# Antibody Fv against a RelE/ParE family toxin from Gemmatimonadota

The target is a type II toxin-antitoxin system RelE/ParE family toxin from Gemmatimonadota.

Target sequence: MKQARFQIRYEPEVTGFIAKLAKVPQKQVERDFEKLAGRGLKARPPLTGHIEGPIWELRSKVAGYGLYRIFYYRDGAASFHAFYPYHKKDNRLPNRVRVEVLGRYEQLTGKKP

Starting Fv, with VH and VL each numbered sequentially from its own first residue: VH: EVKLVESGGGLVKPGGSLKLSCTASGITIRYNYMSWVRQIPEKRLEWVASIAFNGDTYYPDSVKGRFTISRDNVRNILYLQMSSLRSEDTALYYCARGGNLDYWGQGTLVTVSS VL: DIVMTQAAFSNPVTLGTSASISCRSTKSLLLSILGSNLYWYLQKPGQSPQLLIYQLSIRASGVPDRFSSSGSGTDFTLRISRVEAEDVGVYYCAQFYKYLYTFGGGTKLEIK

All structures and binding effects below are computed, not measured, and experiments might well disagree with them.

Trial 1. The mutation is VL I58D, in CDR-L2. The predicted effect is positive, so D58 enters the template. In the starting design, I58 packs against target R9, a strand residue whose charge a greasy side chain cannot answer. D58 makes no steady contact in the new model, and VL Y54 and Q55 lose hydrogen bonds to R9 and to the backbone of I8. VH T28 also loses one to Q107, while VL Y99 now packs on E13. The contact list alone does not account for the gain; a likely reason is that a negative charge suits the surroundings of R9 better than isoleucine does.

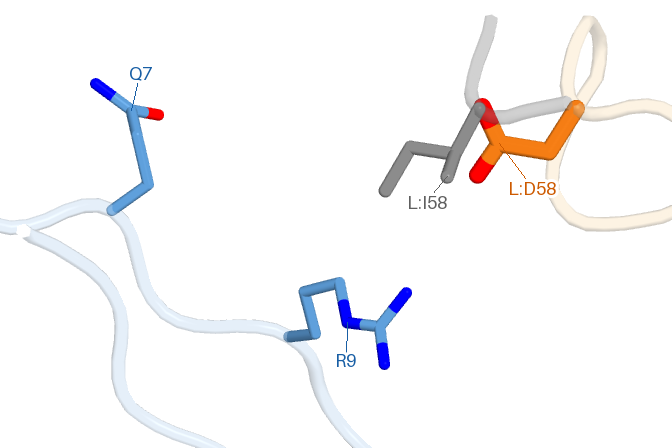
VL I58D near target residues Q7 and R9, with the old side chain in gray, the new one in orange and the target's residues in blue. Here and below, any dashes link polar atoms that lie close in one sampled model; a bond that most other predictions lack is treated as absent in the text.

Trial 2. Two VL mutations are made together, Y39E in CDR-L1 and Y99S in CDR-L3. Computed binding goes down by a large margin, and the template is unchanged. In the template, Y39 only grazes target P12. Y99 does much more: its side chain hydrogen-bonds to the backbone of E13 and F17 and packs on E13, G16, F17 and K20, all on one target helix. The model gives no reliable placement for the double mutant, so its new contacts cannot be read. Serine is probably too small to cover what the tyrosine covers, but the pair does not show how much of the loss belongs to Y39E.

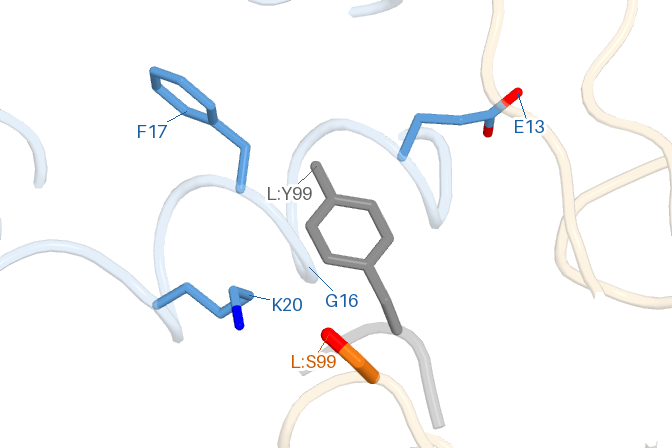
VL Y99S laid onto the earlier design's pose, with target residues E13, G16, F17 and K20.

Trial 3. VH N54D, in CDR-H2, is combined with VL S36N, in CDR-L1. The pair is far less likely to bind, by the model, and the template stays. N54 lightly touches target Y84 and E100, and D54 holds no steady contact. Position 36 has none before or after. Elsewhere, VH R30 gains a salt bridge with E100, but CDR-L1 shifts: VL I33 trades E34 for Y10, and L34 gives up Y10 and T15 for E30. One possible cause is repulsion between the new aspartate and nearby E100, though the two mutations are not separated.

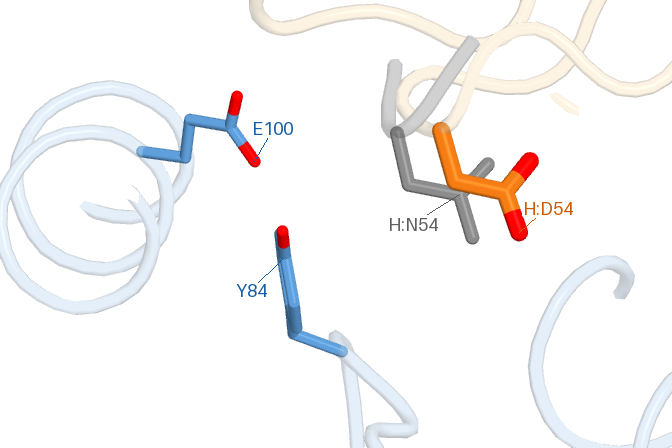
VH N54D near target residues Y84 and E100.

Trial 4. VL Y99H changes the CDR-L3 tyrosine on its own. The predicted effect is negative, and the template keeps Y99. Histidine still packs on target G16 and K20, but the hydrogen bonds to the backbone of E13 and F17 disappear, as does the packing on those two residues. VL D58 forms a salt bridge with R9 in this model, which evidently does not make up the difference. Histidine is aromatic too, so the likely shortfall is tyrosine's greater reach and its hydroxyl.

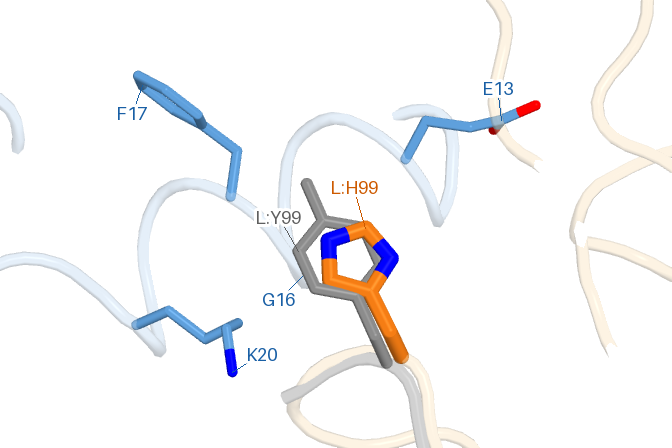
VL Y99H near target residues E13, G16, F17 and K20.

Trial 5. Two VH mutations are tested, T28H in CDR-H1 and N100W in CDR-H3. Computed binding drops sharply, so neither is kept. At position 28 the backbone hydrogen bond to target Q107 survives, and the histidine also packs on Q107. At position 100, asparagine packs on P12 alone, whereas tryptophan reaches E11, P12 and H81. VL Y54 and Q55 regain hydrogen bonds to R9 and to the backbone of Y10. Against that, VH F53 leaves R104, VL Y97 leaves A19, and VL Y99 loses its bond to the backbone of E13. The bulky tryptophan may be disturbing its neighbors, but the pair leaves this open.

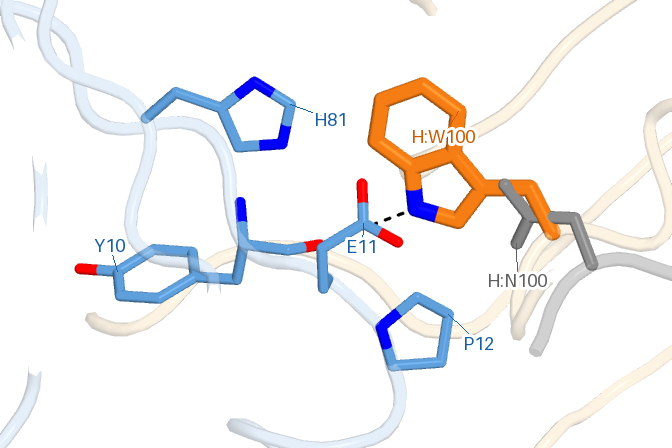
VH N100W near target residues Y10, E11, P12 and H81.

Trial 6. VH F53P, in CDR-H2, comes with VL L100I, in CDR-L3. This pair is more likely to bind, by the model, and both mutations join the template. F53 packs on target E13, Y84 and R104; P53 merely brushes those residues and E100. Position 100 of VL has no steady target contact with either residue. VH T28 recovers its second hydrogen bond to Q107. Losing a large aromatic contact would not normally be expected to help, and the contacts do not explain why it does here. Proline's stiffness could favor a suitable loop shape, but that is only a guess.

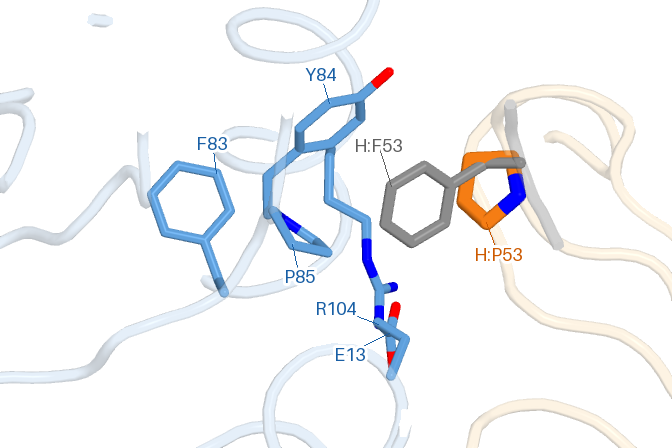
VH F53P near target residues E13, F83, Y84, P85 and R104.

Trial 7. VL F96Y adds a single hydroxyl to a CDR-L3 side chain. The predicted effect is strongly negative, and F96 remains in the template. Phenylalanine packs on target P12. Tyrosine keeps that packing, adds G16, and hydrogen-bonds to the backbone of P12, so locally it seems to do more. The cost appears next door, where VL Y99 loses both its hydrogen bond to the backbone of E13 and its packing on E13. The extra polar group probably fits poorly in a spot that suits a purely greasy ring.

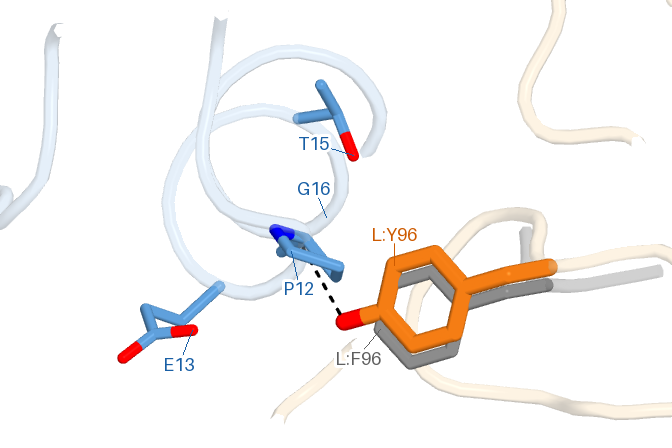
VL F96Y near target residues P12, E13, T15 and G16.

Trial 8. VH T28V swaps a small polar residue in CDR-H1 for a greasy one of similar size. Computed binding is about level with the template, which is left as it is. T28 makes two hydrogen bonds to target Q107, one of them from its backbone. Valine keeps the backbone bond, loses the other, and packs on Q107 instead. The new packing plausibly offsets the lost bond.

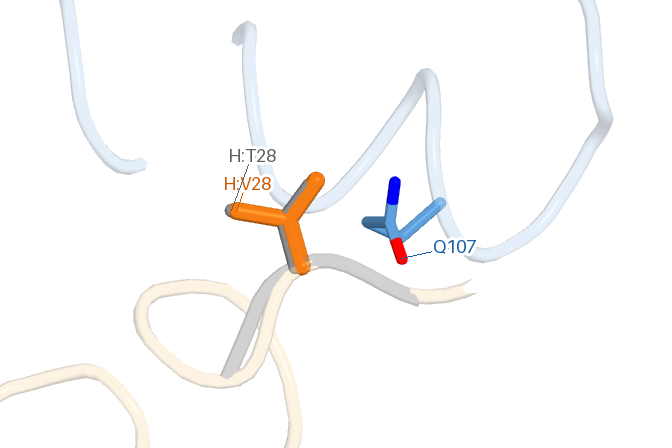
VH T28V near target residue Q107.

Trial 9. VH G99M, in CDR-H3, is paired with VL Y99A, in CDR-L3. The double mutant is much less likely to bind, by the model, and the template stands. VH G99 just skims target P12 and E13, while VL Y99 holds its usual place against E13, G16, F17 and K20. No trustworthy pose emerges for the mutant, so there are no new contacts to compare. Alanine removes the whole aromatic ring and its hydroxyl, a probable source of trouble, but the larger methionine could contribute as well.

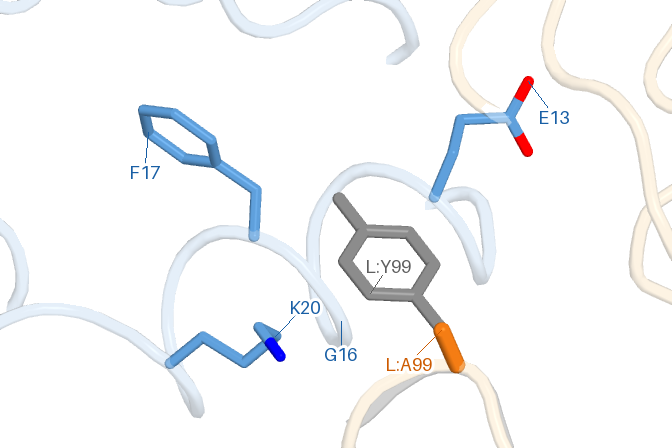
VL Y99A laid onto the earlier design's pose, with target residues E13, G16, F17 and K20.

Trial 10. VL L34Y and VL Y39D both fall in CDR-L1. The predicted effect is negative and large, and the template does not change. Y34 packs on target Y10, T15 and I18, just as L34 does, and D39 loses the light touch on P12. The damage shows elsewhere: VH T28 loses a hydrogen bond to Q107, VL N37 loses its bond to T15, and VL Y99 loses its bond to the backbone of E13. P12 sits between two glutamates in the target's sequence, so an acid at position 39 may be repelled, though L34Y could equally be to blame.

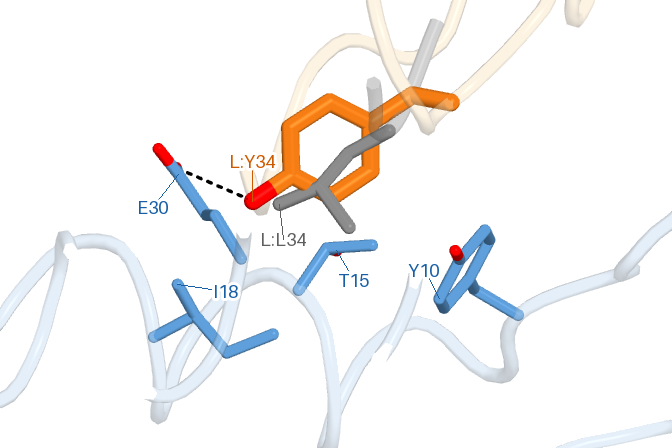
VL L34Y near target residues Y10, T15, I18 and E30.

Trial 11. VL N37Y is a single change in CDR-L1. Computed binding falls a long way, and N37 is retained. Asparagine makes one hydrogen bond, to target T15. Tyrosine packs on P12 and T15 and hydrogen-bonds to the backbone of Y10, and VL Q55 gains a bond to that same backbone. Only a T28 hydrogen bond to Q107 is lost, and the previous trials suggest that this matters little by itself. More contacts therefore accompany a worse prediction; the larger side chain may simply be too big for the space.

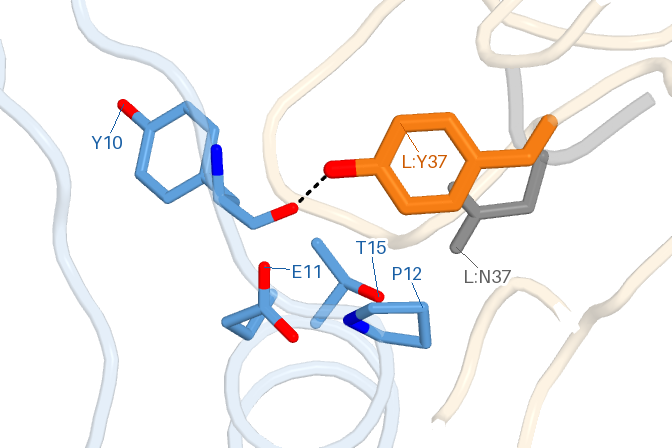
VL N37Y near target residues Y10, E11, P12 and T15.

Trial 12. VH Y31K replaces an aromatic residue in CDR-H1 with a charged one. The mutant is far less likely to bind, by the model, and is dropped. Y31 packs on target E100, G103 and Q107, and its backbone hydrogen-bonds to R104. Lysine keeps the backbone bond but packs only on Q107. VH N32 loses its hydrogen bond to Q107, and VL Y99 loses its contacts with E13. Lysine has no flat ring to lay on this helix, and it brings a positive charge close to R104, which probably hurts.

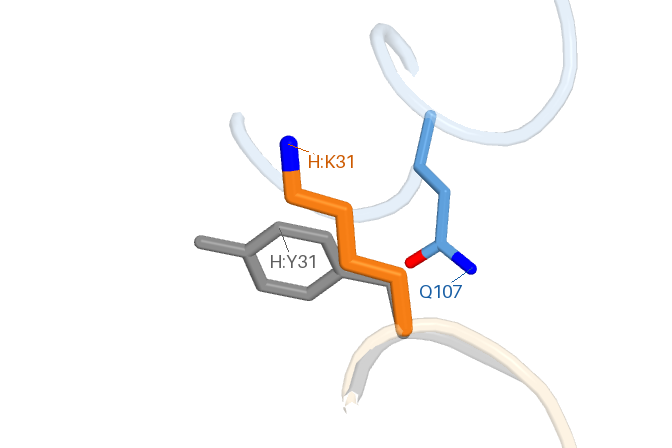
VH Y31K near target residue Q107, with the old binder laid onto the new pose.

Trial 13. VH T28K, in CDR-H1, is made with VL N37S, in CDR-L1. Computed binding goes down, and the template is kept. K28 retains the backbone hydrogen bond to target Q107 but not the second one. S37 just brushes T15, where N37 has a hydrogen bond. Since T28V also gives up that second bond at almost no predicted cost, its loss is unlikely to be the whole story. The shorter serine or the added lysine charge could be responsible, and the pair cannot say which.

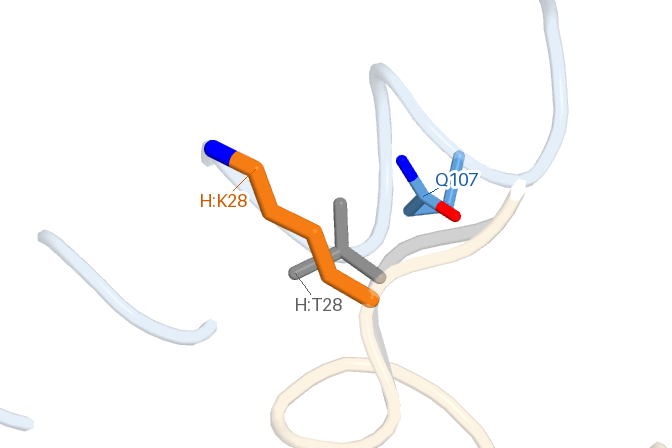
VH T28K near target residue Q107.

Trial 14. VH Y31V and VH N32R alter neighboring residues of CDR-H1. The predicted effect is strongly negative, leaving the template in place. V31 keeps its backbone bond to target R104 and packs on G103, R104 and Q107, but no longer on E100. N32 hydrogen-bonds to R104 and Q107, whereas R32 only packs on Q107. VH P53 gains packing on R104. An arginine facing a region that already holds R104 is a likely charge clash, and valine lacks the tyrosine's ring; their shares are unknown.

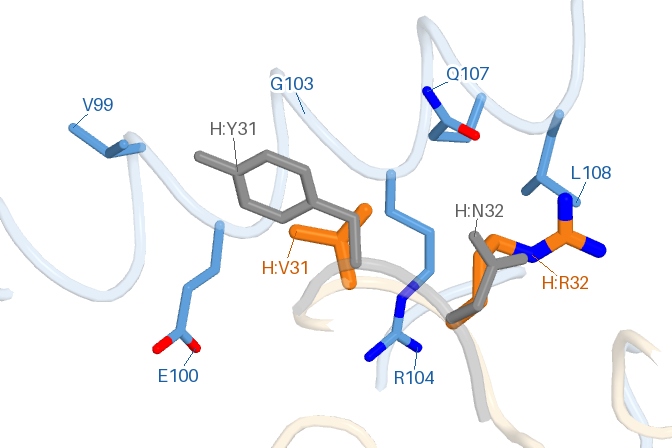
VH Y31V + N32R near target residues V99, E100, G103, R104, Q107 and L108.

Trial 15. VL Y99T tests the CDR-L3 tyrosine alone once more. Computed binding goes down by a wide margin, and Y99 stays. Threonine packs only on target K20; the hydrogen bonds to the backbone of E13 and F17 are gone, along with the packing on E13, G16 and F17. VH Y31 also loses its backbone bond to R104. Threonine has a hydroxyl, but the side chain is probably too short to put it to the same use.

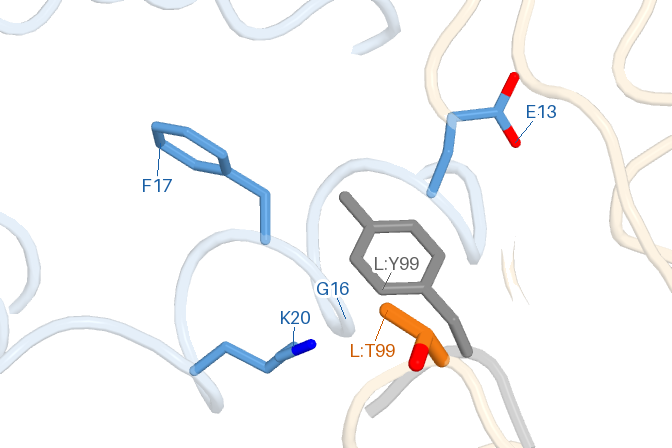
VL Y99T near target residues E13, G16, F17 and K20.

Trial 16. VH Y31F + N32P again changes the CDR-H1 pair. It is less likely to bind, by the model, so the template is untouched. F31 still packs on target E100 and G103 but loses Q107 and the backbone bond to R104. P32 packs on Q107 without the hydrogen bonds that N32 makes to R104 and Q107, and VH T28 loses both of its own to Q107. Proline has no polar side-chain group to stand in for asparagine's, which probably accounts for part of the loss.

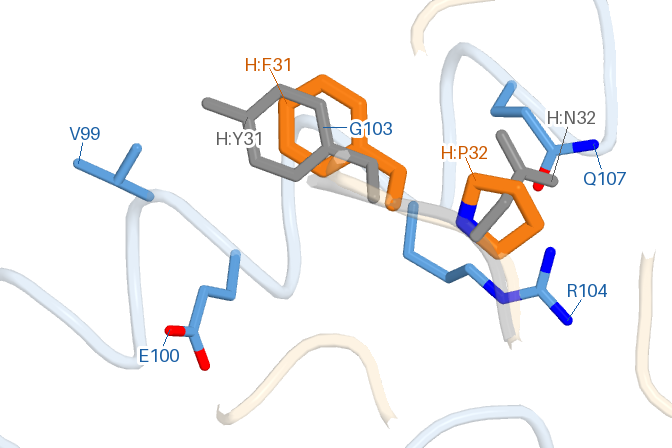
VH Y31F + N32P near target residues V99, E100, G103, R104 and Q107.

Trial 17. VH A52L, in CDR-H2, is joined by VH G98N, in CDR-H3. The predicted effect is positive, and both mutations enter the template. Neither original residue has a steady target contact. L52 now lightly touches E13, and N98 hydrogen-bonds to R104. Around them, VH N32 adds packing on Q107, Y33 on P12 and P53 on R104, while Y31 gives up Q107. A polar side chain that can engage R104 is a plausible benefit, but A52L may share in it.

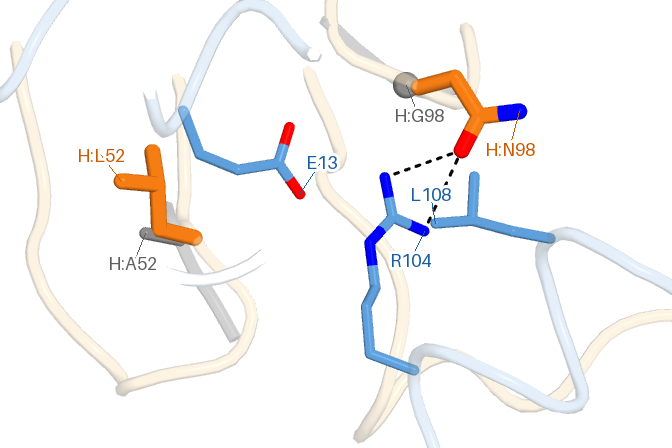
VH G98N + A52L near target residues E13, R104 and L108.

The template after trial 17 is the best design overall. It carries VL I58D, VH F53P, VL L100I, VH A52L and VH G98N, and its computed binding is far above that of the starting Fv.

Final design, VH and VL: VH: EVKLVESGGGLVKPGGSLKLSCTASGITIRYNYMSWVRQIPEKRLEWVASILPNGDTYYPDSVKGRFTISRDNVRNILYLQMSSLRSEDTALYYCARNGNLDYWGQGTLVTVSS VL: DIVMTQAAFSNPVTLGTSASISCRSTKSLLLSILGSNLYWYLQKPGQSPQLLIYQLSDRASGVPDRFSSSGSGTDFTLRISRVEAEDVGVYYCAQFYKYIYTFGGGTKLEIK

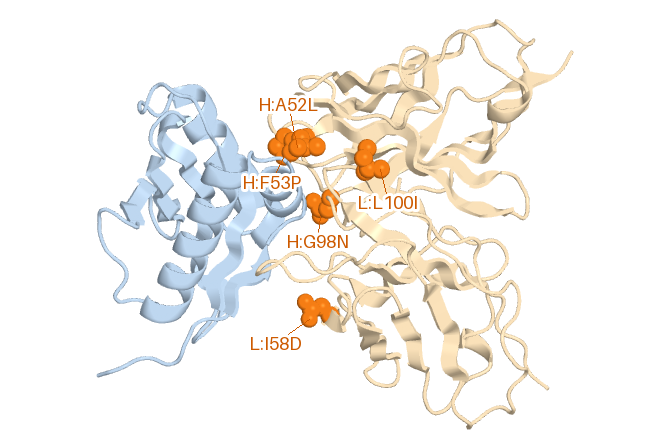
The whole final complex, target in pale blue and binder in pale orange, with the side chains that differ from the start shown as orange spheres.

What the predictions favor is a binder that grips two target helices. On the one running from P12 to K20, VL Y99 is the clearest anchor: histidine and threonine each lower computed binding alone, and serine and alanine do so in pairs. The position wants a full tyrosine, able both to pack and to reach the backbone of E13 and F17. VL F96 should stay greasy and aromatic, without a hydroxyl. VL N37 should stay small and polar; tyrosine is clearly disfavored there, and serine is doubtful, having been tried only in a pair.

On the helix carrying E100, R104 and Q107, VH Y31 favors an aromatic ring. Lysine fails there alone, while valine and phenylalanine were tested only beside changes at N32. That neighbor seems to need a modest polar side chain, with arginine and proline both in losing pairs. VH T28 tolerates valine, so its side-chain hydrogen bond looks dispensable.

Near R9, an acid at VL 58 is favored, and it forms a salt bridge in the final model. Asparagine at VH 98 and proline at VH 53 are favored too, though each arrived with a partner mutation. Things to avoid, by the same predictions, are added positive charge near R104 and, less certainly, acids at VL 39 or VH 54 and a bulky tryptophan at VH 100. A longer list of contacts is no guarantee: VL F96Y and VL N37Y both gain local contacts and are still predicted to bind much worse.